Engineer: The surface this nanobody covers is a mostly helical patch of the phage gp6-like head-tail connector protein, where acidic side chains lie beside polar and hydrophobic ones.

The target is: MTVTVDDLLDQLSEDDDRKPQLQIYFDTAKAYVKNAVSSDTVDAPFFSVENVSSIYDVAVLSYSMDLWINRSTTMPPTTAVDHMVGQLRGLYSSWKEAQDGQNLQTE

The starting nanobody is: EVQLVESGGGLVQPGRSLTLSCAASGSISIVNGGGWYRQAPGKQRELVAAIILGNINYADSVKGRFTISRDNAKNSIYLQMNSLRPEDTALYYCARLRLLSGTPRYWGQGTQVTVSS

Predicted structure:
Amino acid sequence: MTVTVDDLLDQLSEDDDRKPQLQIYFDTAKAYVKNAVSSDTVDAPFFSVENVSSIYDVAVLSYSMDLWINRSTTMPPTTAVDHMVGQLRGLYSSWKEAQDGQNLQTE
Amino acid sequence: EVQLVESGGGLVQPGRSLTLSCAASGSISIVNGGGWYRQAPGKQRELVAAIILGNINYADSVKGRFTISRDNAKNSIYLQMNSLRPEDTALYYCARLRLLSGTPRYWGQGTQVTVSS
């Protein structure tokens, strides 16, 4: 993941004294989106794949904004965020199949 | 405090090349969302090239001649300008772009590029 809470501050035009509160919502969104795709720590490299990381970053930023605007850490994602999670799940399935094929390659 | 510093401008002959650099200070990543704009005398500032989360856009007038790139380690973006023409003469600015809206958040002071015989 290349985005941070500072990108969220800039998107919202907030100043640095809001950073601790925004961090709570950013971390909540990050955990939700990651776990909605895979909670297995061995899958962490998936989220750094080039075309994956941009979708993941946008989903986290978008959901973080929604949580902040509503001052809620339990609000479900919007339809737009759900679509991005769906895209990530599709990419994950393809990536996981390729990983399993690599692990089966033996002479 | 965020500060964007452009460098690499100068006077060059038509057909030559220049590379512009923009380094960001502070906690803001220019490499996630950054762009180059230019303003010629008597004209409005216009987008030249932008990169947001790996997605690149160019103005039609520079496609095929200019290339935007980034260096995460240096928190910097670059503009490689090839086959320069007199109409590329302008004050070039880098900008930090908001990642979802694509709008400028911060501007640099600008670096002058002059293409003349």

Analyst: Every structure and outcome here comes from computational prediction, not from measurement. Numbering runs sequentially along each chain, with no antibody scheme, and the parent is always the best design so far.

Engineer: Binder S101, in CDR3, only grazes target Q11. True or false: the S101→E mutant binds less tightly than the parent.

Analyst: False; predicted binding is roughly equal, so serine stays. Glutamate forms a hydrogen bond to Q11, but that may simply replace bonds to water.

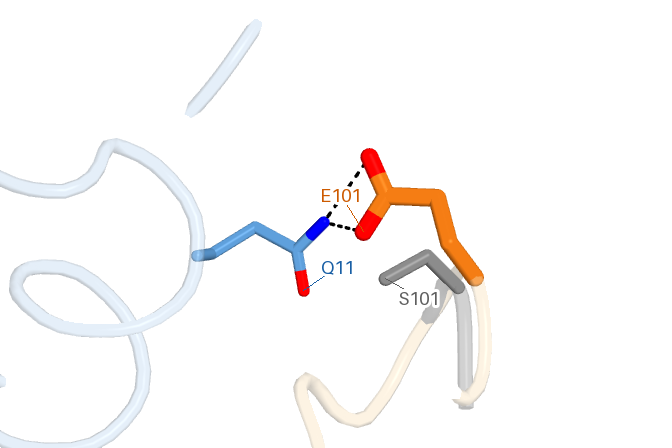
S101→E beside target Q11, with the old side chain gray, the new one orange and the target's residues blue. The close-ups each come from a single predicted structure, whose polar contacts are dashed; the description keeps to bonds found in a majority of the models.

Engineer: Binder L100, in CDR3, rests against target Q11, L61, S62 and M65, with a backbone hydrogen bond to Q11. Does L100→R hurt or help?

Analyst: It hurts predicted binding badly. No reliable pose emerges, but a long, charged side chain probably suits this partly hydrophobic patch poorly.

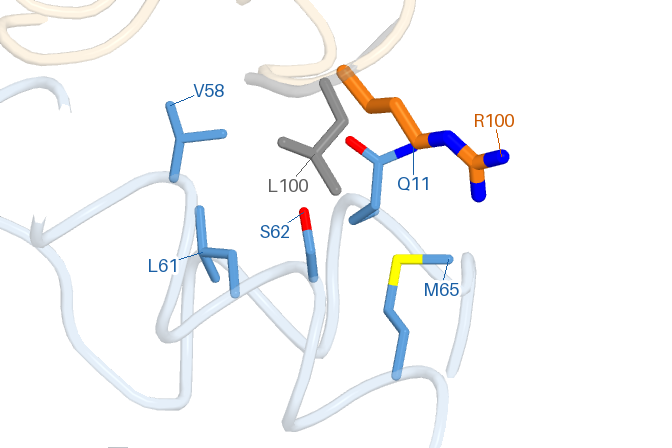
L100→R overlaid on the parent's pose, with target Q11, L61, S62 and M65.

Engineer: Its neighbor L99 lies against target D7 and L61, and its backbone also bonds to Q11. What is your verdict on L99→F?

Analyst: Unfavorable; computed binding drops sharply. The mutant's placement is uncertain, so I can only infer that the ring is too bulky here.

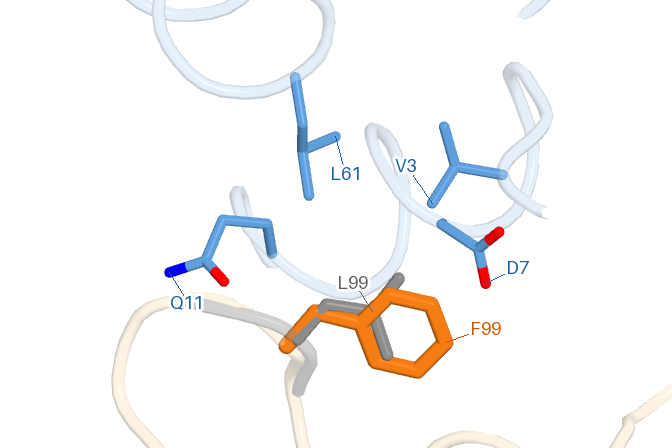
L99→F among target V3, D7, Q11 and L61.

Engineer: Binder R105, in CDR3, contacts target D10 and S13, forms a salt bridge with D10 and hydrogen-bonds to the E14 backbone. Which way does affinity move with R105→Y?

Analyst: Far downward in the prediction, with no dependable pose. Tyrosine has no positive charge, so losing the salt bridge is a likely part of the cost.

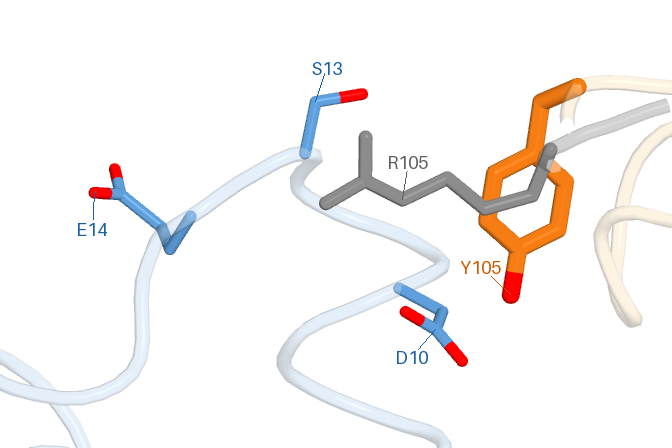
R105→Y overlaid on the parent's pose, with target D10, S13 and E14.

Engineer: True or false: replacing that same D10-pairing arginine through R105→N strengthens binding.

Analyst: False; modelled binding weakens. Asparagine only brushes D10, and binder L99 loses its backbone bond to target Q11. A short, neutral amide seems unable to cover arginine's contacts.

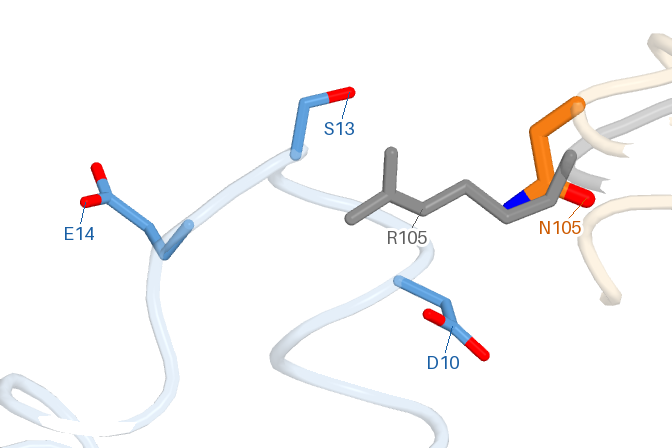
R105→N near target D10, S13 and E14.

Engineer: I'm thinking about L100→F, where leucine meets target Q11, L61, S62 and M65. Worth it?

Analyst: Probably not; binding is predicted to fall steeply. There is no trustworthy pose to inspect, but the result suggests that being hydrophobic is not enough here.

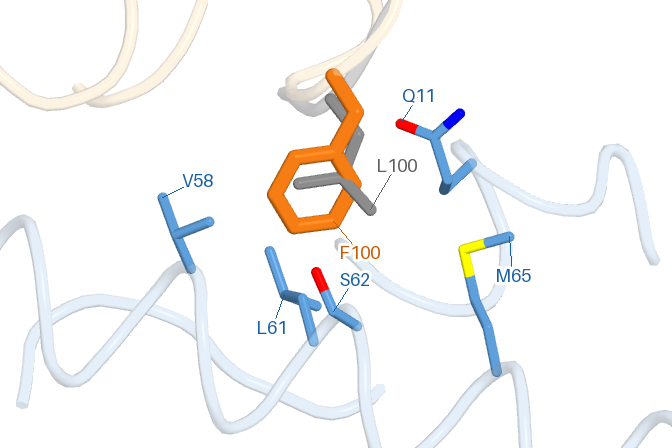
L100→F overlaid on the parent's pose, with target Q11, L61, S62 and M65.

Engineer: Binder L53, in CDR2, lightly touches target T2, V3, S54, D57 and V58. True or false: the L53→T mutant binds less tightly than the parent.

Analyst: True, it is predicted to bind less tightly. Threonine keeps only a faint contact with S54. Leucine's light touches may add up to useful coverage that a smaller, polar residue cannot supply.

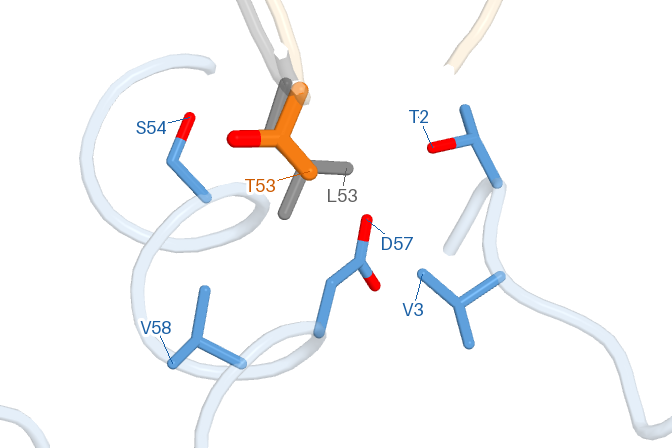
L53→T with target T2, V3, S54, D57 and V58.

Engineer: Back to binder L99, against target D7 and L61. Say whether L99→M hurts or helps.

Analyst: It hurts, by the prediction, and the pose is unresolved. Methionine is hydrophobic too, but its flexible, unbranched chain may fill the space less well.

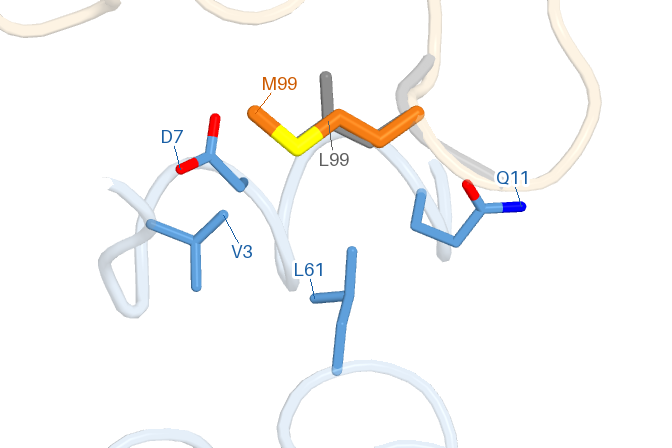
L99→M among target V3, D7, Q11 and L61.

Engineer: What verdict would you give S101→D, at the binder serine that skims target Q11?

Analyst: Favorable; predicted binding goes up, and this mutant becomes the parent. Aspartate also just skims Q11, so the contacts do not explain the gain. Since glutamate makes no difference, charge alone seems insufficient; the shorter side chain may help shape the loop.

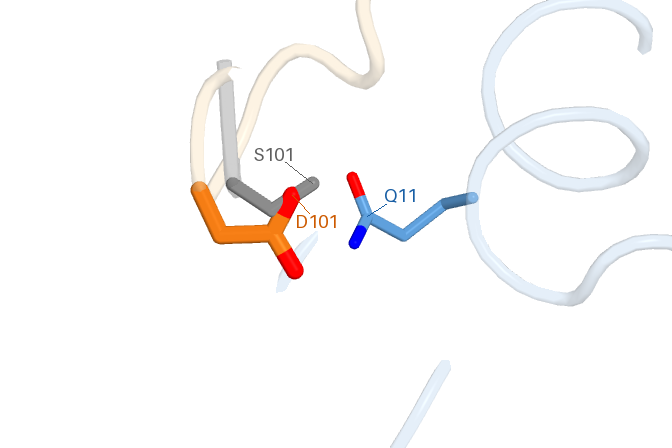
S101→D beside target Q11.

Engineer: Which direction does affinity take with R105→K, given arginine's contacts with target D10, S13 and E14?

Analyst: Downward, as modelled. Lysine keeps the packing and salt bridge with D10 but loses S13 and E14, while binder N32 loses its hydrogen bond to target D7. Arginine's broad head, with several hydrogen-bond donors, apparently offers more than charge.

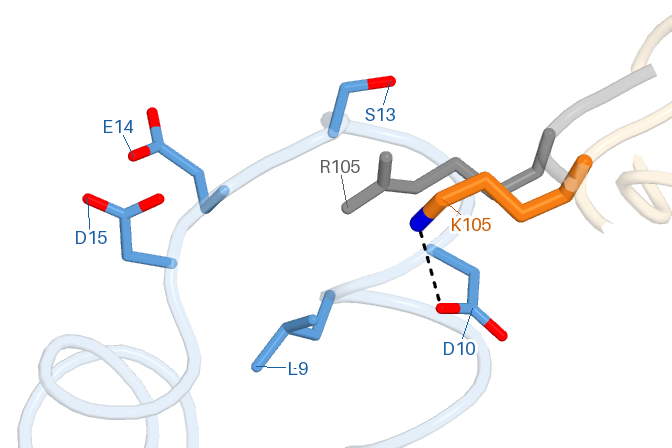
R105→K near target D10, S13 and E14.

Engineer: True or false: L99→I, at the leucine lying against target D7 and L61, strengthens binding.

Analyst: True, computed binding improves, and I99 joins D101 in the parent. Isoleucine keeps both contacts and the backbone bond to target Q11. Elsewhere, binder N32 gains packing against target D7, and binder R96 against target D10. Branching nearer the backbone may seat the loop more snugly.

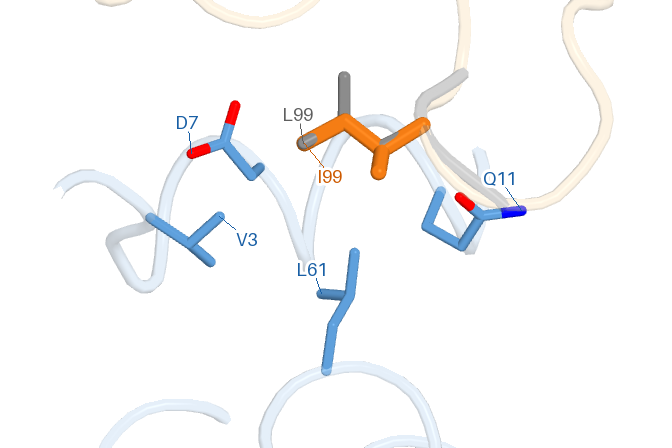
L99→I among target V3, D7, Q11 and L61.

Engineer: In this new parent, L100 still meets target Q11, L61, S62 and M65. Is L100→F worth it here?

Analyst: Probably not; a large loss is predicted again. Phenylalanine touches the same four residues and keeps the backbone bond, so the contacts leave the loss unexplained. A flat ring may fit less comfortably than leucine's branched tip.

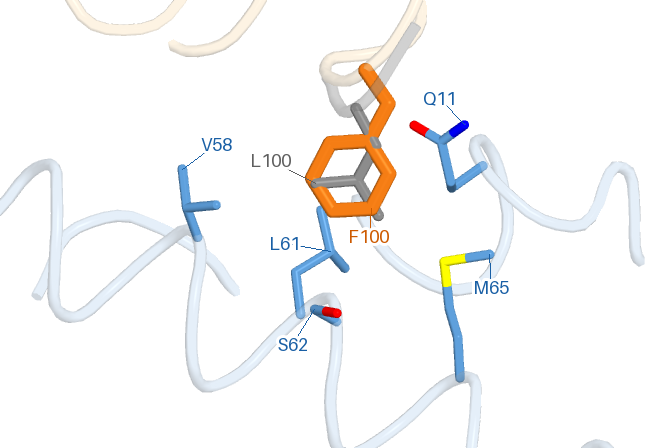
L100→F with target Q11, L61, S62 and M65.

Engineer: Binder N32, in CDR1, hydrogen-bonds to the target's T2 backbone and to D7, which it also rests against. True or false: the N32→Y mutant binds less tightly.

Analyst: True, according to the prediction. Tyrosine leans on T2 but makes neither hydrogen bond. Binder I28 gains contact with target D6, while binder R96 loses its packing against target D10. The new contacts probably cannot repay the lost polar bonds.

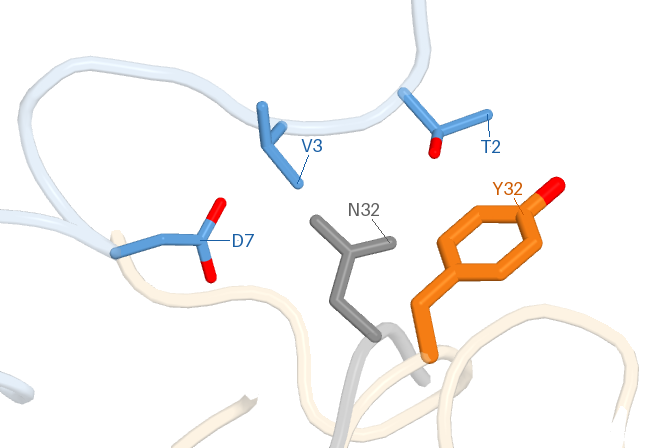
N32→Y near target T2, V3 and D7.

Engineer: Does L100→N hurt or help, replacing the leucine set against target Q11, L61, S62 and M65?

Analyst: It hurts greatly in the prediction, leaving no convincing pose. Asparagine is close to leucine in size but polar. Taken with arginine and phenylalanine, it suggests that both shape and hydrophobicity matter.

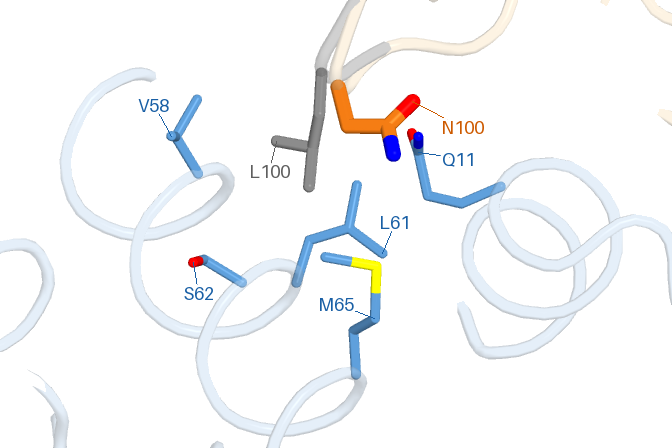
L100→N overlaid on the parent's pose, with target Q11, L61, S62 and M65.

Engineer: Binder D101 has only a glancing contact with target Q11. Your verdict on D101→Q?

Analyst: Unfavorable; expected binding goes down. Glutamine gains a hydrogen bond to Q11, but binder L100 loses contact with target M65, perhaps through a shift in the loop. As with glutamate, an added bond brings no predicted gain.

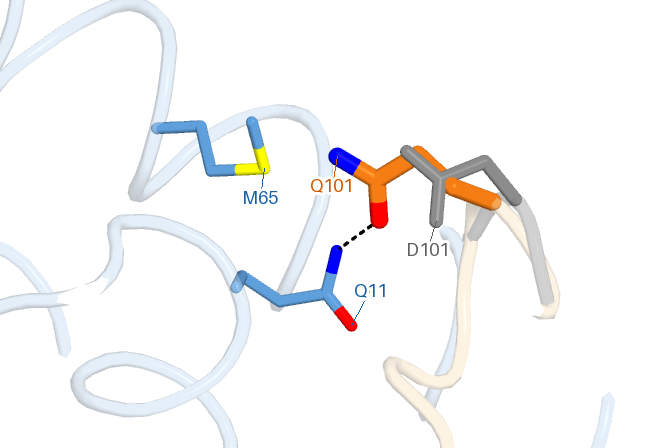
D101→Q with target Q11 and M65.

Engineer: Binder I99 sits against target D7 and L61, its backbone bonded to Q11. Where does affinity go with I99→F?

Analyst: Steeply downward, as computed, and the binder cannot be placed with confidence. Phenylalanine fares badly in place of either leucine or isoleucine, which supports the idea of limited room.

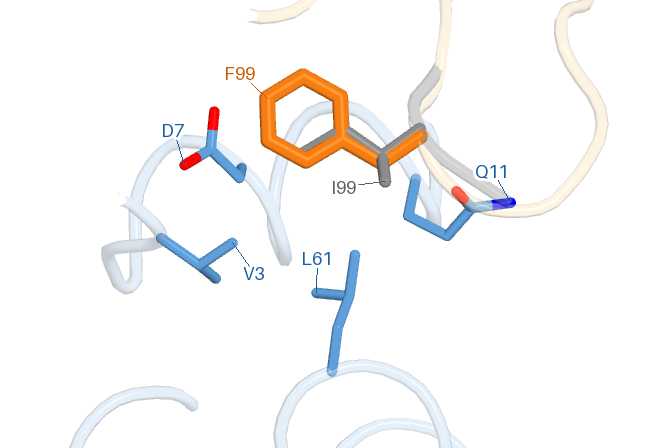
I99→F among target V3, D7, Q11 and L61.

Engineer: Binder R98, in CDR3, lies along target D10 and Q11 and hydrogen-bonds to S13 and the D10 backbone. True or false: R98→N strengthens binding.

Analyst: False; predicted binding gets much weaker. The pose is uncertain, but asparagine is probably too short to combine that packing with both bonds.

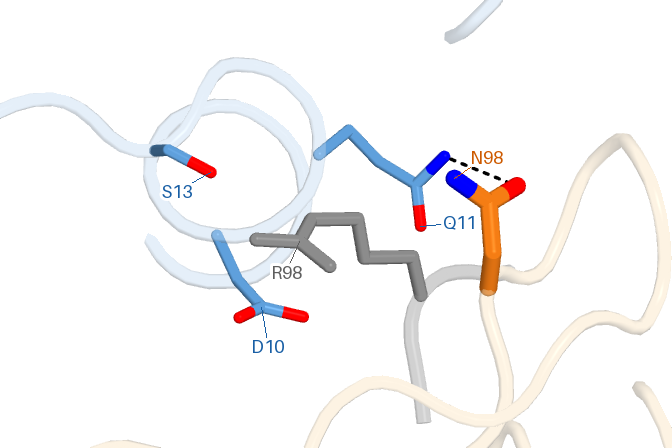
R98→N near target D10, Q11 and S13.

Engineer: How about R105→G, at the arginine spanning target D10, S13 and E14? Worth it?

Analyst: Probably not; binding is expected to fall a long way. Glycine makes no lasting contact with the target. Losing the side chain's interactions is the likely cause, and a looser loop may add to it.

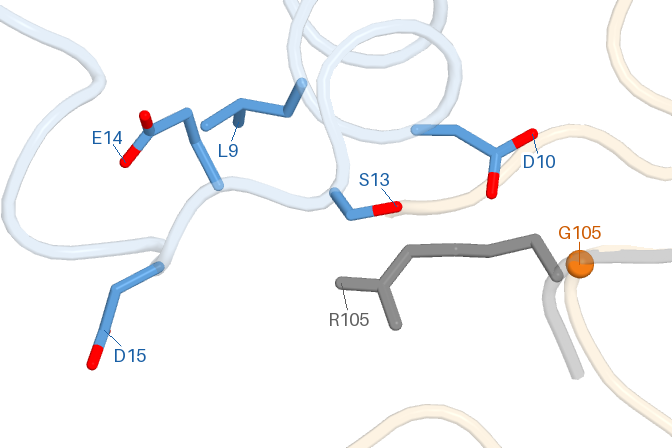
R105→G near target D10, S13 and E14.

Engineer: Binder I28, in CDR1, has no consistent contact with the target. True or false: the I28→T mutant binds less tightly than the parent.

Analyst: False; it is predicted to bind more tightly and becomes the parent. Threonine hydrogen-bonds to target D10, and binder S27 gains a bond to target D16. A small hydroxyl side chain plausibly suits this acidic edge better than a hydrocarbon does.

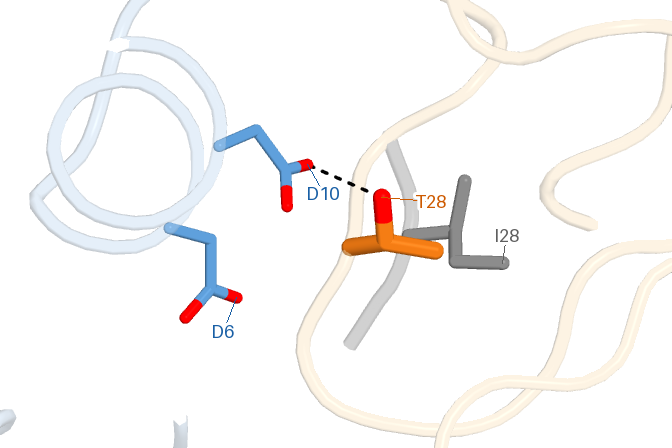
I28→T beside target D6 and D10.

Engineer: Which design comes out best overall?

Analyst: The one carrying S101→D, L99→I and I28→T. It is predicted to bind far better than the starting nanobody, and its interface is modelled with confidence.

Its sequence is: EVQLVESGGGLVQPGRSLTLSCAASGSTSIVNGGGWYRQAPGKQRELVAAIILGNINYADSVKGRFTISRDNAKNSIYLQMNSLRPEDTALYYCARLRILDGTPRYWGQGTQVTVSS

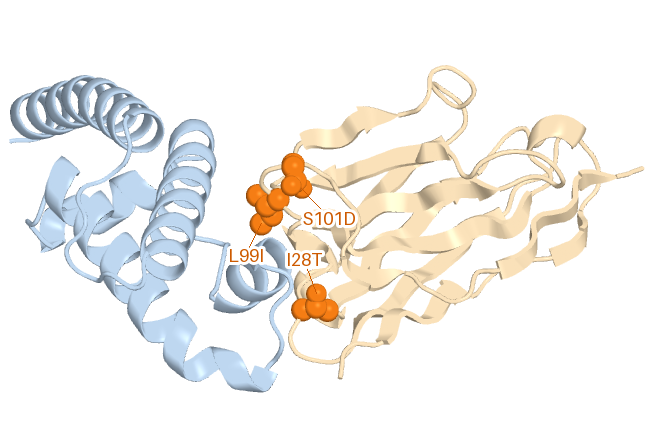
The whole final complex, with the target pale blue, the binder pale orange and the side chains that differ from the start as orange spheres.

Engineer: So what does this target want from a binder?

Analyst: The predictions favor a CDR3 that combines arginines with branched aliphatic residues. Binder R98 and R105 engage the target from D10 to E14, and even lysine falls short at 105. Binder R96 forms salt bridges with target D7 and D10, though no mutant tests it. Against the target's L61 and M65 patch, the favored pair is isoleucine at 99 and leucine at 100, both with backbone bonds to target Q11.

Around that core, they favor aspartate at 101, leucine over threonine at 53, and small polar groups in CDR1, with T28 bonding to target D10 and N32 to target T2 and D7. They argue against aromatic rings at 32, 99, 100 and 105, methionine at 99, polar or charged residues at 100, glutamine at 101, and shortening the arginine at 98 or 105.